Mutating an antibody Fv against a HicB family protein

The target is a HicB family protein. Its site is a set of strands and loops, rich in acidic and aromatic side chains, together with a neighbouring helical surface. The binder is an antibody Fv, and residues are numbered sequentially along each chain shown.

Target sequence: MNAMTYKGYSARVDYDDDDEIFFGRIAGIRDGVSFHSETVAGLKAAFHEAVDDYIETCAKIGKSPQKPYSGNLMLRVDPSVHSKVAMAAEVAGKSLNQWGEEVLREAAEKQIA

Starting design: VH: QVQLVQSGAEVKKPGSSVKVSCKASGGNFSYAFISWVRQAPGQGLEYLGWILPIYDRTKYNEKFKGRVTITADKSTSTAYMELSSLRSEDTAVYYCARNPEGDYLGPGLAYWGQGTMVTVSS VL: DVVMTQSPLSLPVTLGQPASISCRSSQSLVKRYGINFLYWFQQRPGQSPRRLIYKASNRDSGVPDRFSGSGSGTDFTLKISRVEAEDVGVYYCMQLAKSPPTFGQGTKLEIK

The predicted pose of the binder on its target:
């Protein structure tokens, strides 16, 4: 996947055929930060401006800029829990990451559904 | 903080035209969606169109095709809406509205002008 | 055009009680980035419209937390958990997914 990146942020870009305009959004944060351009060359400049404006605005209001979620999650658990999780994953024929993600997904979705 | 100030009330005869202004202060006018919306007395809201001043790009509601013209002057941060061939049913309050800072995925309509009453009577 | 249908059109409510307004679209409002382009506005008597909720469920700054939006696709709801006297006015939903943008008919909220 090739994405524009700047100061640790990346953009998702979409073309709107009705308006004939490129739209962009900063990926992986809850704050809605977006931009547009009529040209590919302009997209990079608009993205950089949007990131810089976001960071500057956060500073002005005393808010820490959100950082994209990496998909890396570090948990410190009791050694006995770690052993049981590792064993459960092995029995299921899954990596620790696969097993853990499935369990975490189900638990999170149940809570927020 | 964005503020939108519109021109004053107008009384017009059928068949004439009206041009309403919307002066923006604060924010990035050039990259903004500046929208126009109207409301006939006792009625709901009706979208007319938008302009992106940076591109001089407009999109109109086809219901008003050929009668509405939206323009912008970036040097004065002012948008304009002109409605021609006026009819009595065009009597309405006309609003300008704008997307919020940071959200440029569409017109958004986060900030609204105070409205301009246009009365069309013989 | 996408037809936006609000229910009810008249909503008398006792102070302090909840209120709920439905908005249904004739087409899905999901567009770029999986976003529902559905918006809620309040218009108090004699005033310009004020945006309350953007993108179906996000409350604008300065909007009391008793207001909440929910729904996706074609069915959306605005809820007021405890109606106050200042909430009197007309509420509109609007879609920005398809051109032209269209509004619901409005729901007049009154204190009974």
């Amino acid at each position: 996947m090739n994405a524009m990146t700047y100061k640790g942020y990346s953009a998702r870009v979409d073309y709107d055929d009705d308006d004939e305009i490129f739209f962009g959004r900063i990926a992986g944060i809850r704050d809605g930060v977006s931009f547009h351009s009529e040209t590919v060359a302009g997209l990079k400049a608009a993205f950089h401006e949007a990131v810089d404006d976001y960071i500057e605005t956060c500073a002005k209001i005393g808010k820490s800029p959100q950082k994209p979620y990496s998909g890396n999650l570090m948990l410190r658990v009791d050694p006995s829990v770690h052993s049981k999780v590792a064993m459960a994953a092995e029995v299921a024929g899954k990596s620790l990451n696969q097993w853990g993600e499935e369990v975490l997904r189900e638990a999170a979705e149940k809570q927020i559904a | 903080q964005v503020q939108l100030v519109q021109s004053g009330a107008e009384v017009k005869k059928p068949g004439s035209s009206v041009k309403v202004s919307c002066k923006a202060s604060g924010g990035n006018f050039s990259y903004a969606f500046i929208s126009w919306v109207r409301q006939a007395p006792g009625q709901g809201l009706e979208y007319l169109g938008w302009i992106l001043p940076i591109y001089d790009r407009t999109k109109y509601n086809e219901k008003f095709k050929g009668r509405v013209t939206i323009t912008a002057d970036k040097s004065t941060s002012t948008a304009y809406m002109e409605l021609s061939s006026l009819r009595s049913e065009d009597t309405a309050v006309y609003y300008c509205a704008r997307n919020p800072e940071g959200d440029y995925l569409g017109p958004g309509l986060a900030y609204w002008g105070q409205g301009t009453m246009v009365t069309v009577s013989s | 055009d996408v037809v936006m249908t609000q229910s009810p059109l008249s909503l008398p409510v006792t102070l302090g009680q909840p209120a709920s307004i439905s908005c249904r679209s004739s087409q899905s409002l999901v567009k770029r980035y999986g976003i529902n382009f559905l918006y809620w506005f309040q218009q108090r008597p004699g005033q310009s419209p004020r945006r309350l909720i953007y993108k179906a469920s996000n409350r604008d700054s300065g909007v009391p937390d008793r207001f909440s939006g929910s729904g996706s696709g074609t069915d959306f709801t605005l809820k007021i958990s405890r109606v106050e006297a200042e909430d009197v006015g007309v509420y509109y939903c609007m879609q920005l997914a398809k051109s032209p943008p269209t509004f619901g008919q409005g729901t007049k909220l009154e204190i009974k």

Every structure and binding effect described here is a computational prediction, not a measurement. Each round mutates the working design, meaning the best so far, and is compared with it.

Problem: How would binding to the target shift if the binder took on heavy-chain D103L?

Solution: It would likely weaken sharply, so the starting design stays. The aspartate, in CDR-H3, only grazes target S34, yet the leucine variant cannot be placed reliably on the target. So faint a contact does not explain the loss.

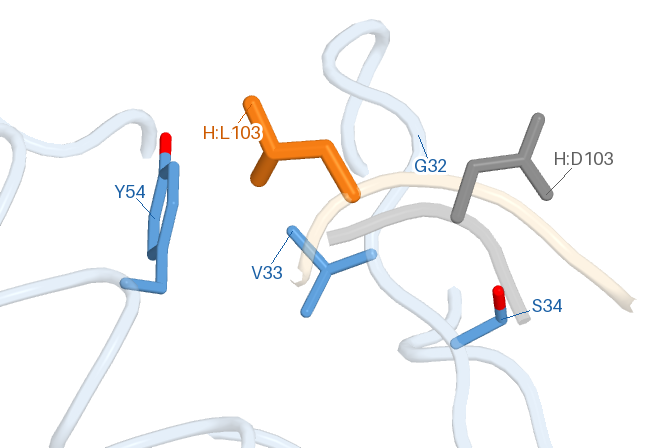
Heavy-chain D103L near target G32, V33, S34 and Y54, with the old side chain gray, the new one orange and target residues blue. The close-ups each come from a single predicted structure, whose polar contacts are dashed; only those that persist from model to model count as bonds in the text.

Problem: Do heavy-chain F33D, Y55E, G102L and G106A together impair binding?

Solution: Yes, predicted binding is severely impaired, and the set is dropped. Beforehand, heavy-chain F33 rests against target F23 and H36, and heavy-chain Y55 covers target H36 through E38. Heavy-chain G102 hydrogen-bonds to target S34, and heavy-chain G106 brushes target F23. The variant has no dependable pose. Trading aromatic rings for carboxylates beside an acidic surface is a plausible cause.

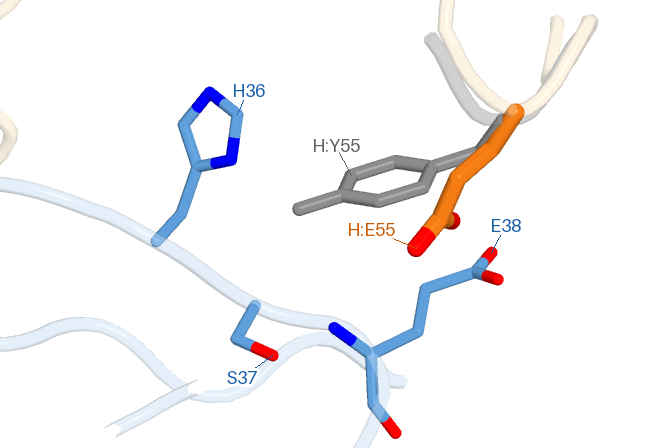
Heavy-chain Y55E beside target H36, S37 and E38.

Problem: Should heavy-chain G102L alone be considered a gain-of-binding variant?

Solution: Yes, the predicted gain is large, and this becomes the working design. The glycine, in CDR-H3, holds target S34 through its backbone alone. Leucine keeps the backbone-to-backbone hydrogen bond and adds packing against target V33, D53, Y54 and T57, probably filling space between strand and helix. The previous round's loss therefore seems to involve the accompanying mutations.

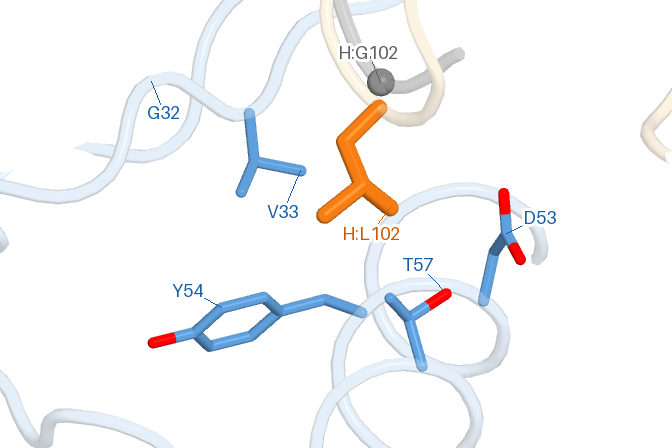
Heavy-chain G102L among target V33, D53, Y54 and T57.

Problem: How would binding shift with heavy-chain L52M, Y55W, K59L and L105Y?

Solution: It would likely weaken greatly, and none is kept. In CDR-H2, the methionine adds contact with target I21, but the tryptophan loses the tyrosine's hydrogen bonds to the backbone of target H36 and S37. Removing the lysine costs a hydrogen bond to target D18 and a salt bridge with target D19. The new CDR-H3 tyrosine leans on target R25 instead of F23. These losses apparently outweigh the gains, which include a bridge from light-chain K31 to target D19.

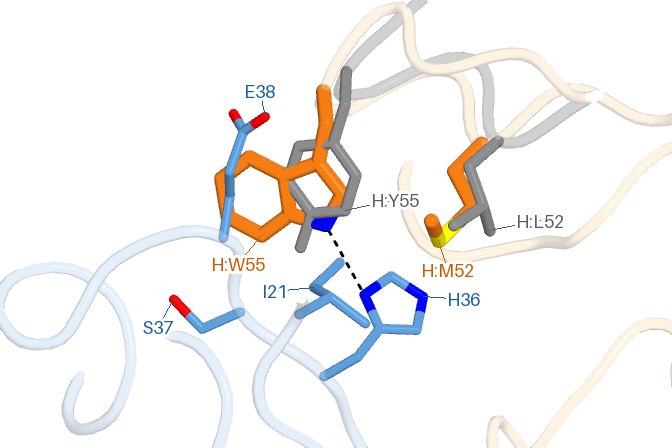
Heavy-chain Y55W and L52M with target I21, H36, S37 and E38.

Problem: Do heavy-chain N28K, W50Y and R57N, with light-chain K31Y, impair binding?

Solution: Yes, modelled binding is badly impaired, so the working design stands. The original asparagine and tryptophan only skim target E49 and D19, respectively. Heavy-chain R57, however, forms a salt bridge with target E38, as light-chain K31 does with target D16. No trustworthy pose emerges afterwards, perhaps because those positive charges are gone.

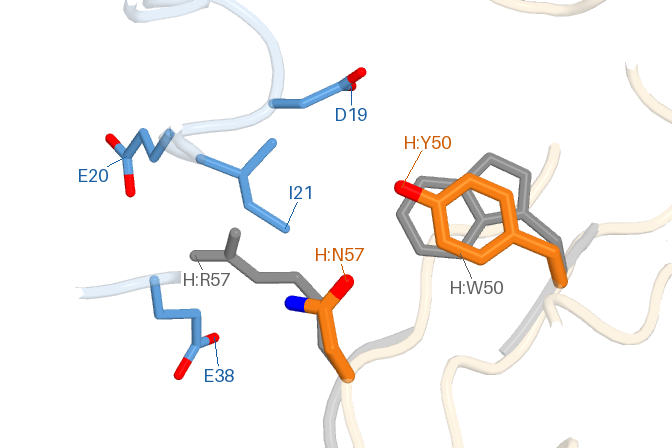
Heavy-chain R57N and W50Y near target D19, E20, I21 and E38.

Problem: Should heavy-chain L52Y, Y55H and L105E, with light-chain Y33P, count as a gain-of-binding variant?

Solution: No, it is predicted to lose heavily and is set aside. In the working design, heavy-chain L52 and Y55 meet target H36, heavy-chain L105 lies against target F23, and light-chain Y33 spreads over target R12, D14 and R25. The variant cannot be positioned with confidence. Glutamate probably suits the nonpolar contact poorly, and proline may distort CDR-L1.

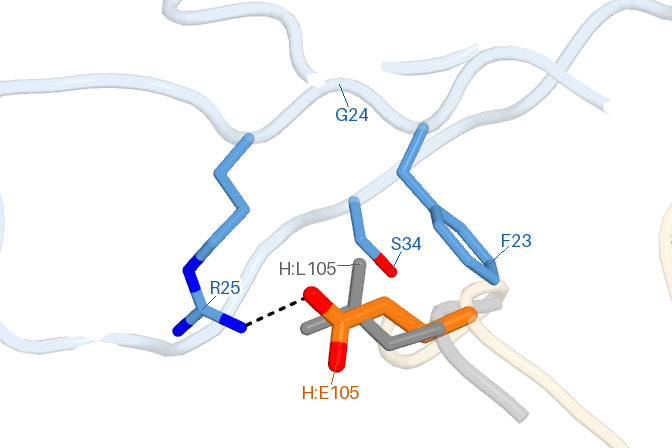
Heavy-chain L105E beside target F23, G24, R25 and S34.

Problem: How would binding respond to heavy-chain Y31F, D103N and Y104R, plus light-chain Y33R?

Solution: It would probably be far weaker, and nothing carries forward. On the heavy chain, residue 31 leaves target H36 for E49 and D53, while residue 103 loses its hydrogen bond to target S34. Heavy-chain R104 gains a salt bridge with target D53 but gives up packing on target S34 and F35. Light-chain R33 makes no lasting contact, possibly repelled by target R12 and R25.

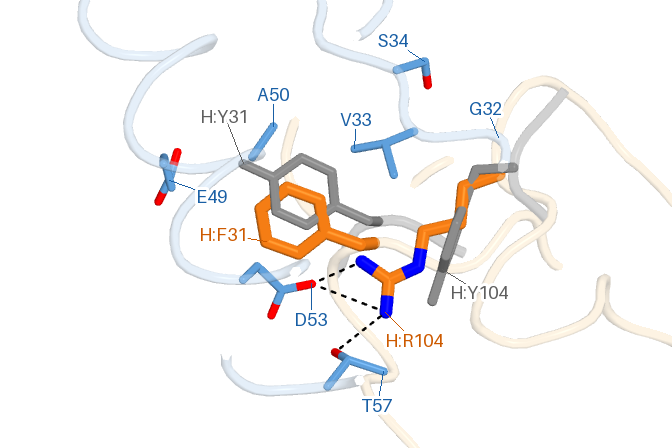
Heavy-chain Y104R and Y31F with target G32, S34, E49, D53 and T57.

Problem: Do heavy-chain Y31R and light-chain Y33F impair binding?

Solution: No, they improve predicted binding, and both join the working design. The CDR-H1 arginine gives up packing on target H36, keeps the backbone hydrogen bond to it, and forms a salt bridge with target E49. The phenylalanine loses the tyrosine's hydrogen bonds but packs more broadly, adding target V13, F23 and G24. This suggests the ring matters more than the hydroxyl, though neither mutation can be credited separately.

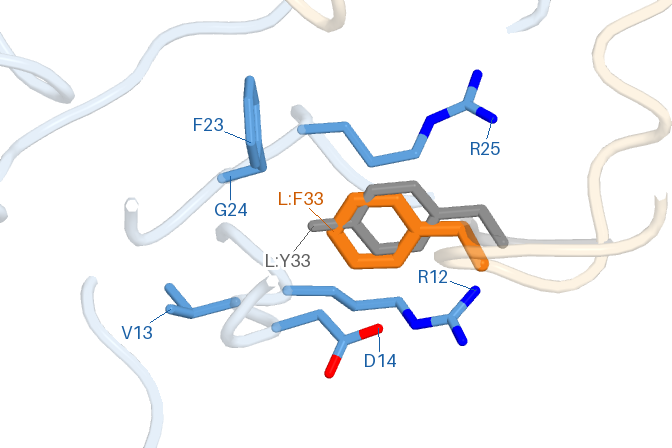
Light-chain Y33F against target R12, V13, D14, F23, G24 and R25.

Problem: Should heavy-chain L52I, R57K and P100A, with light-chain P101Y, be considered a gain-of-binding variant?

Solution: Yes, it is expected to gain binding, and it becomes the working design. Isoleucine preserves the packing on target H36. Lysine retains the salt bridge with target E38, though a hydrogen bond to target E20 lapses. Neither proline has a steady contact; the alanine has none either, and the CDR-L3 tyrosine just reaches target D19. These contacts leave the gain unexplained.

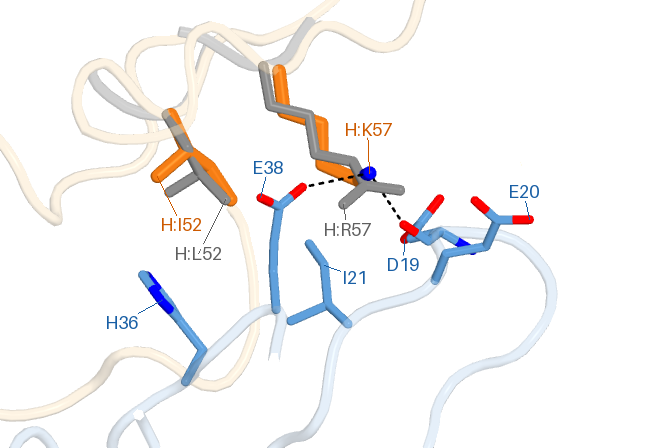
Heavy-chain R57K and L52I near target D19, E20, I21, H36 and E38.

Problem: How would binding shift if the binder took on light-chain R32H?

Solution: It would probably change little, so arginine stays. Histidine replaces the salt bridge to target D16 with hydrogen bonds to target D14 and D16, and still touches target F23. One polar arrangement seems to compensate for the other.

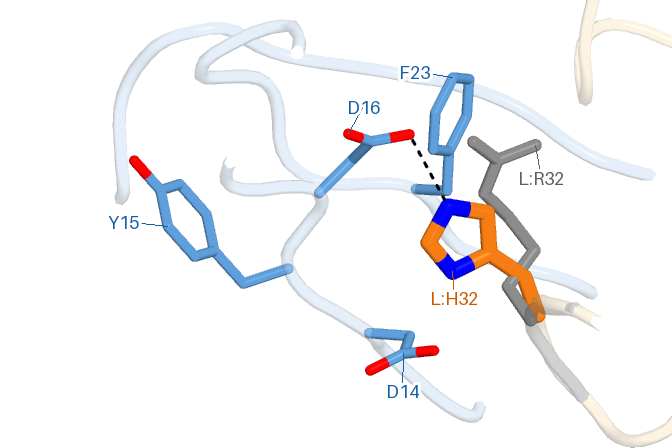
Light-chain R32H beside target D14, D16 and F23.

Problem: Do heavy-chain Y104M and light-chain K31N impair binding?

Solution: Yes, computed binding is impaired, and the pair is dropped. Methionine reproduces the tyrosine's contacts with target S34, F35 and H36, whereas asparagine loses the lysine's salt bridge with target D16. The missing charge is the likelier cause, although light-chain R32 picks up a bridge to target D14 and neither mutation is tested alone.

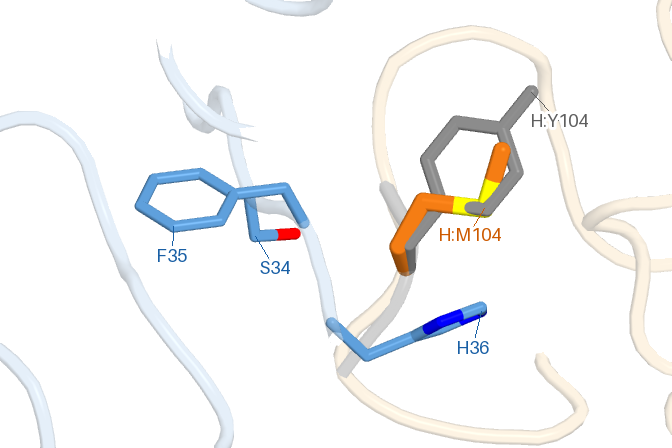
Heavy-chain Y104M along target S34, F35 and H36.

Problem: Should heavy-chain D56G with light-chain A97S count as a gain-of-binding variant?

Solution: No, the predicted effect is about neutral, and the working design is unchanged. Neither position, in CDR-H2 and CDR-L3 respectively, steadily engages the target before or after, which may explain the tolerance.

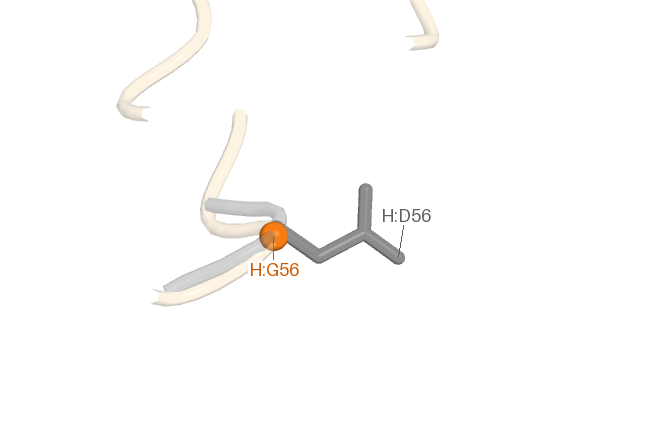
Heavy-chain D56G, with no target residue near enough to draw.

Problem: How would binding shift with heavy-chain I54E and L102F?

Solution: It would probably stay about level, and neither is adopted. Heavy-chain residue 54 has no stable contact in either form. Phenylalanine keeps leucine's hydrogen bonds to target S34 and its packing on target D53, Y54 and T57, and also meets target V33. Either hydrophobic side chain appears to fit.

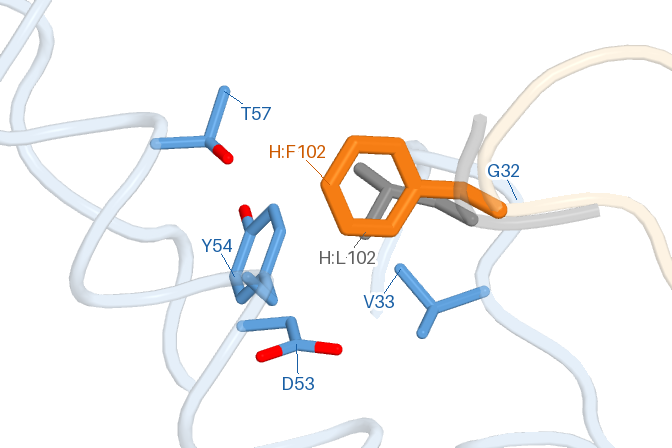
Heavy-chain L102F among target V33, D53, Y54 and T57.

Problem: Do heavy-chain L102H and L105A impair binding?

Solution: Yes, binding is predicted to suffer, so both leucines remain. Histidine adds hydrogen bonds to target D53 and T57 but no longer packs against target Y54. Alanine loses the packing on target F23 and S34. The new polar contacts apparently do not repay the lost nonpolar ones.

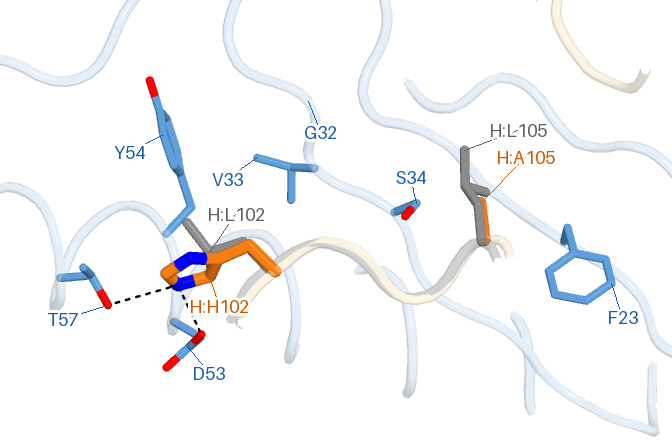
Heavy-chain L102H and L105A with target F23, S34, D53, Y54 and T57.

The best design overall carries heavy-chain Y31R, L52I, R57K, P100A and G102L, with light-chain Y33F and P101Y. It is predicted to bind far better than the start, and its interface is modelled with confidence.

Final design: VH: QVQLVQSGAEVKKPGSSVKVSCKASGGNFSRAFISWVRQAPGQGLEYLGWIIPIYDKTKYNEKFKGRVTITADKSTSTAYMELSSLRSEDTAVYYCARNAELDYLGPGLAYWGQGTMVTVSS VL: DVVMTQSPLSLPVTLGQPASISCRSSQSLVKRFGINFLYWFQQRPGQSPRRLIYKASNRDSGVPDRFSGSGSGTDFTLKISRVEAEDVGVYYCMQLAKSPYTFGQGTKLEIK

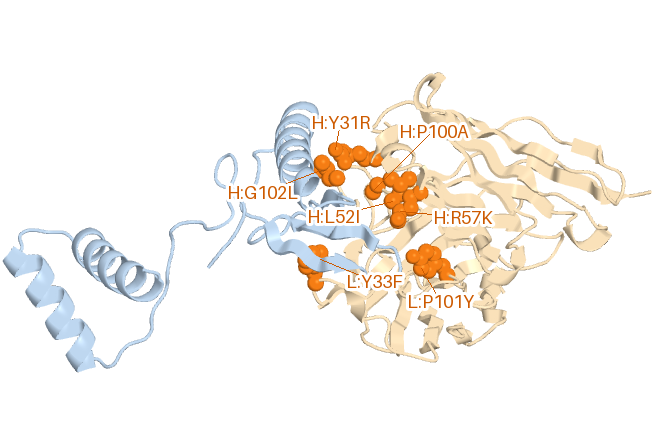
The final complex, with the target pale blue, the binder pale orange and side chains that differ from the start as orange spheres.

The predictions favor a bulky hydrophobic residue, leucine or phenylalanine, at heavy-chain 102, packing against the target helix while its backbone pairs with target S34. This is the only gain traced to a single mutation. Around target F23 and H36, they favor aromatic and aliphatic contacts from heavy-chain F33, I52, Y55, Y104 and L105, plus an aromatic ring at light-chain 33.

They also favor positive side chains facing the target's acids: heavy-chain R31, K57 and K59 for target E49, E38 and D19, respectively, and light-chain K31 and R32 for target D16, with histidine tolerated at light-chain 32. They disfavor leucine at heavy-chain 103 and, judging from combined mutations, putting charges at the packing positions, shrinking heavy-chain L105, or removing the charge at heavy-chain 57, heavy-chain 59 or light-chain 31.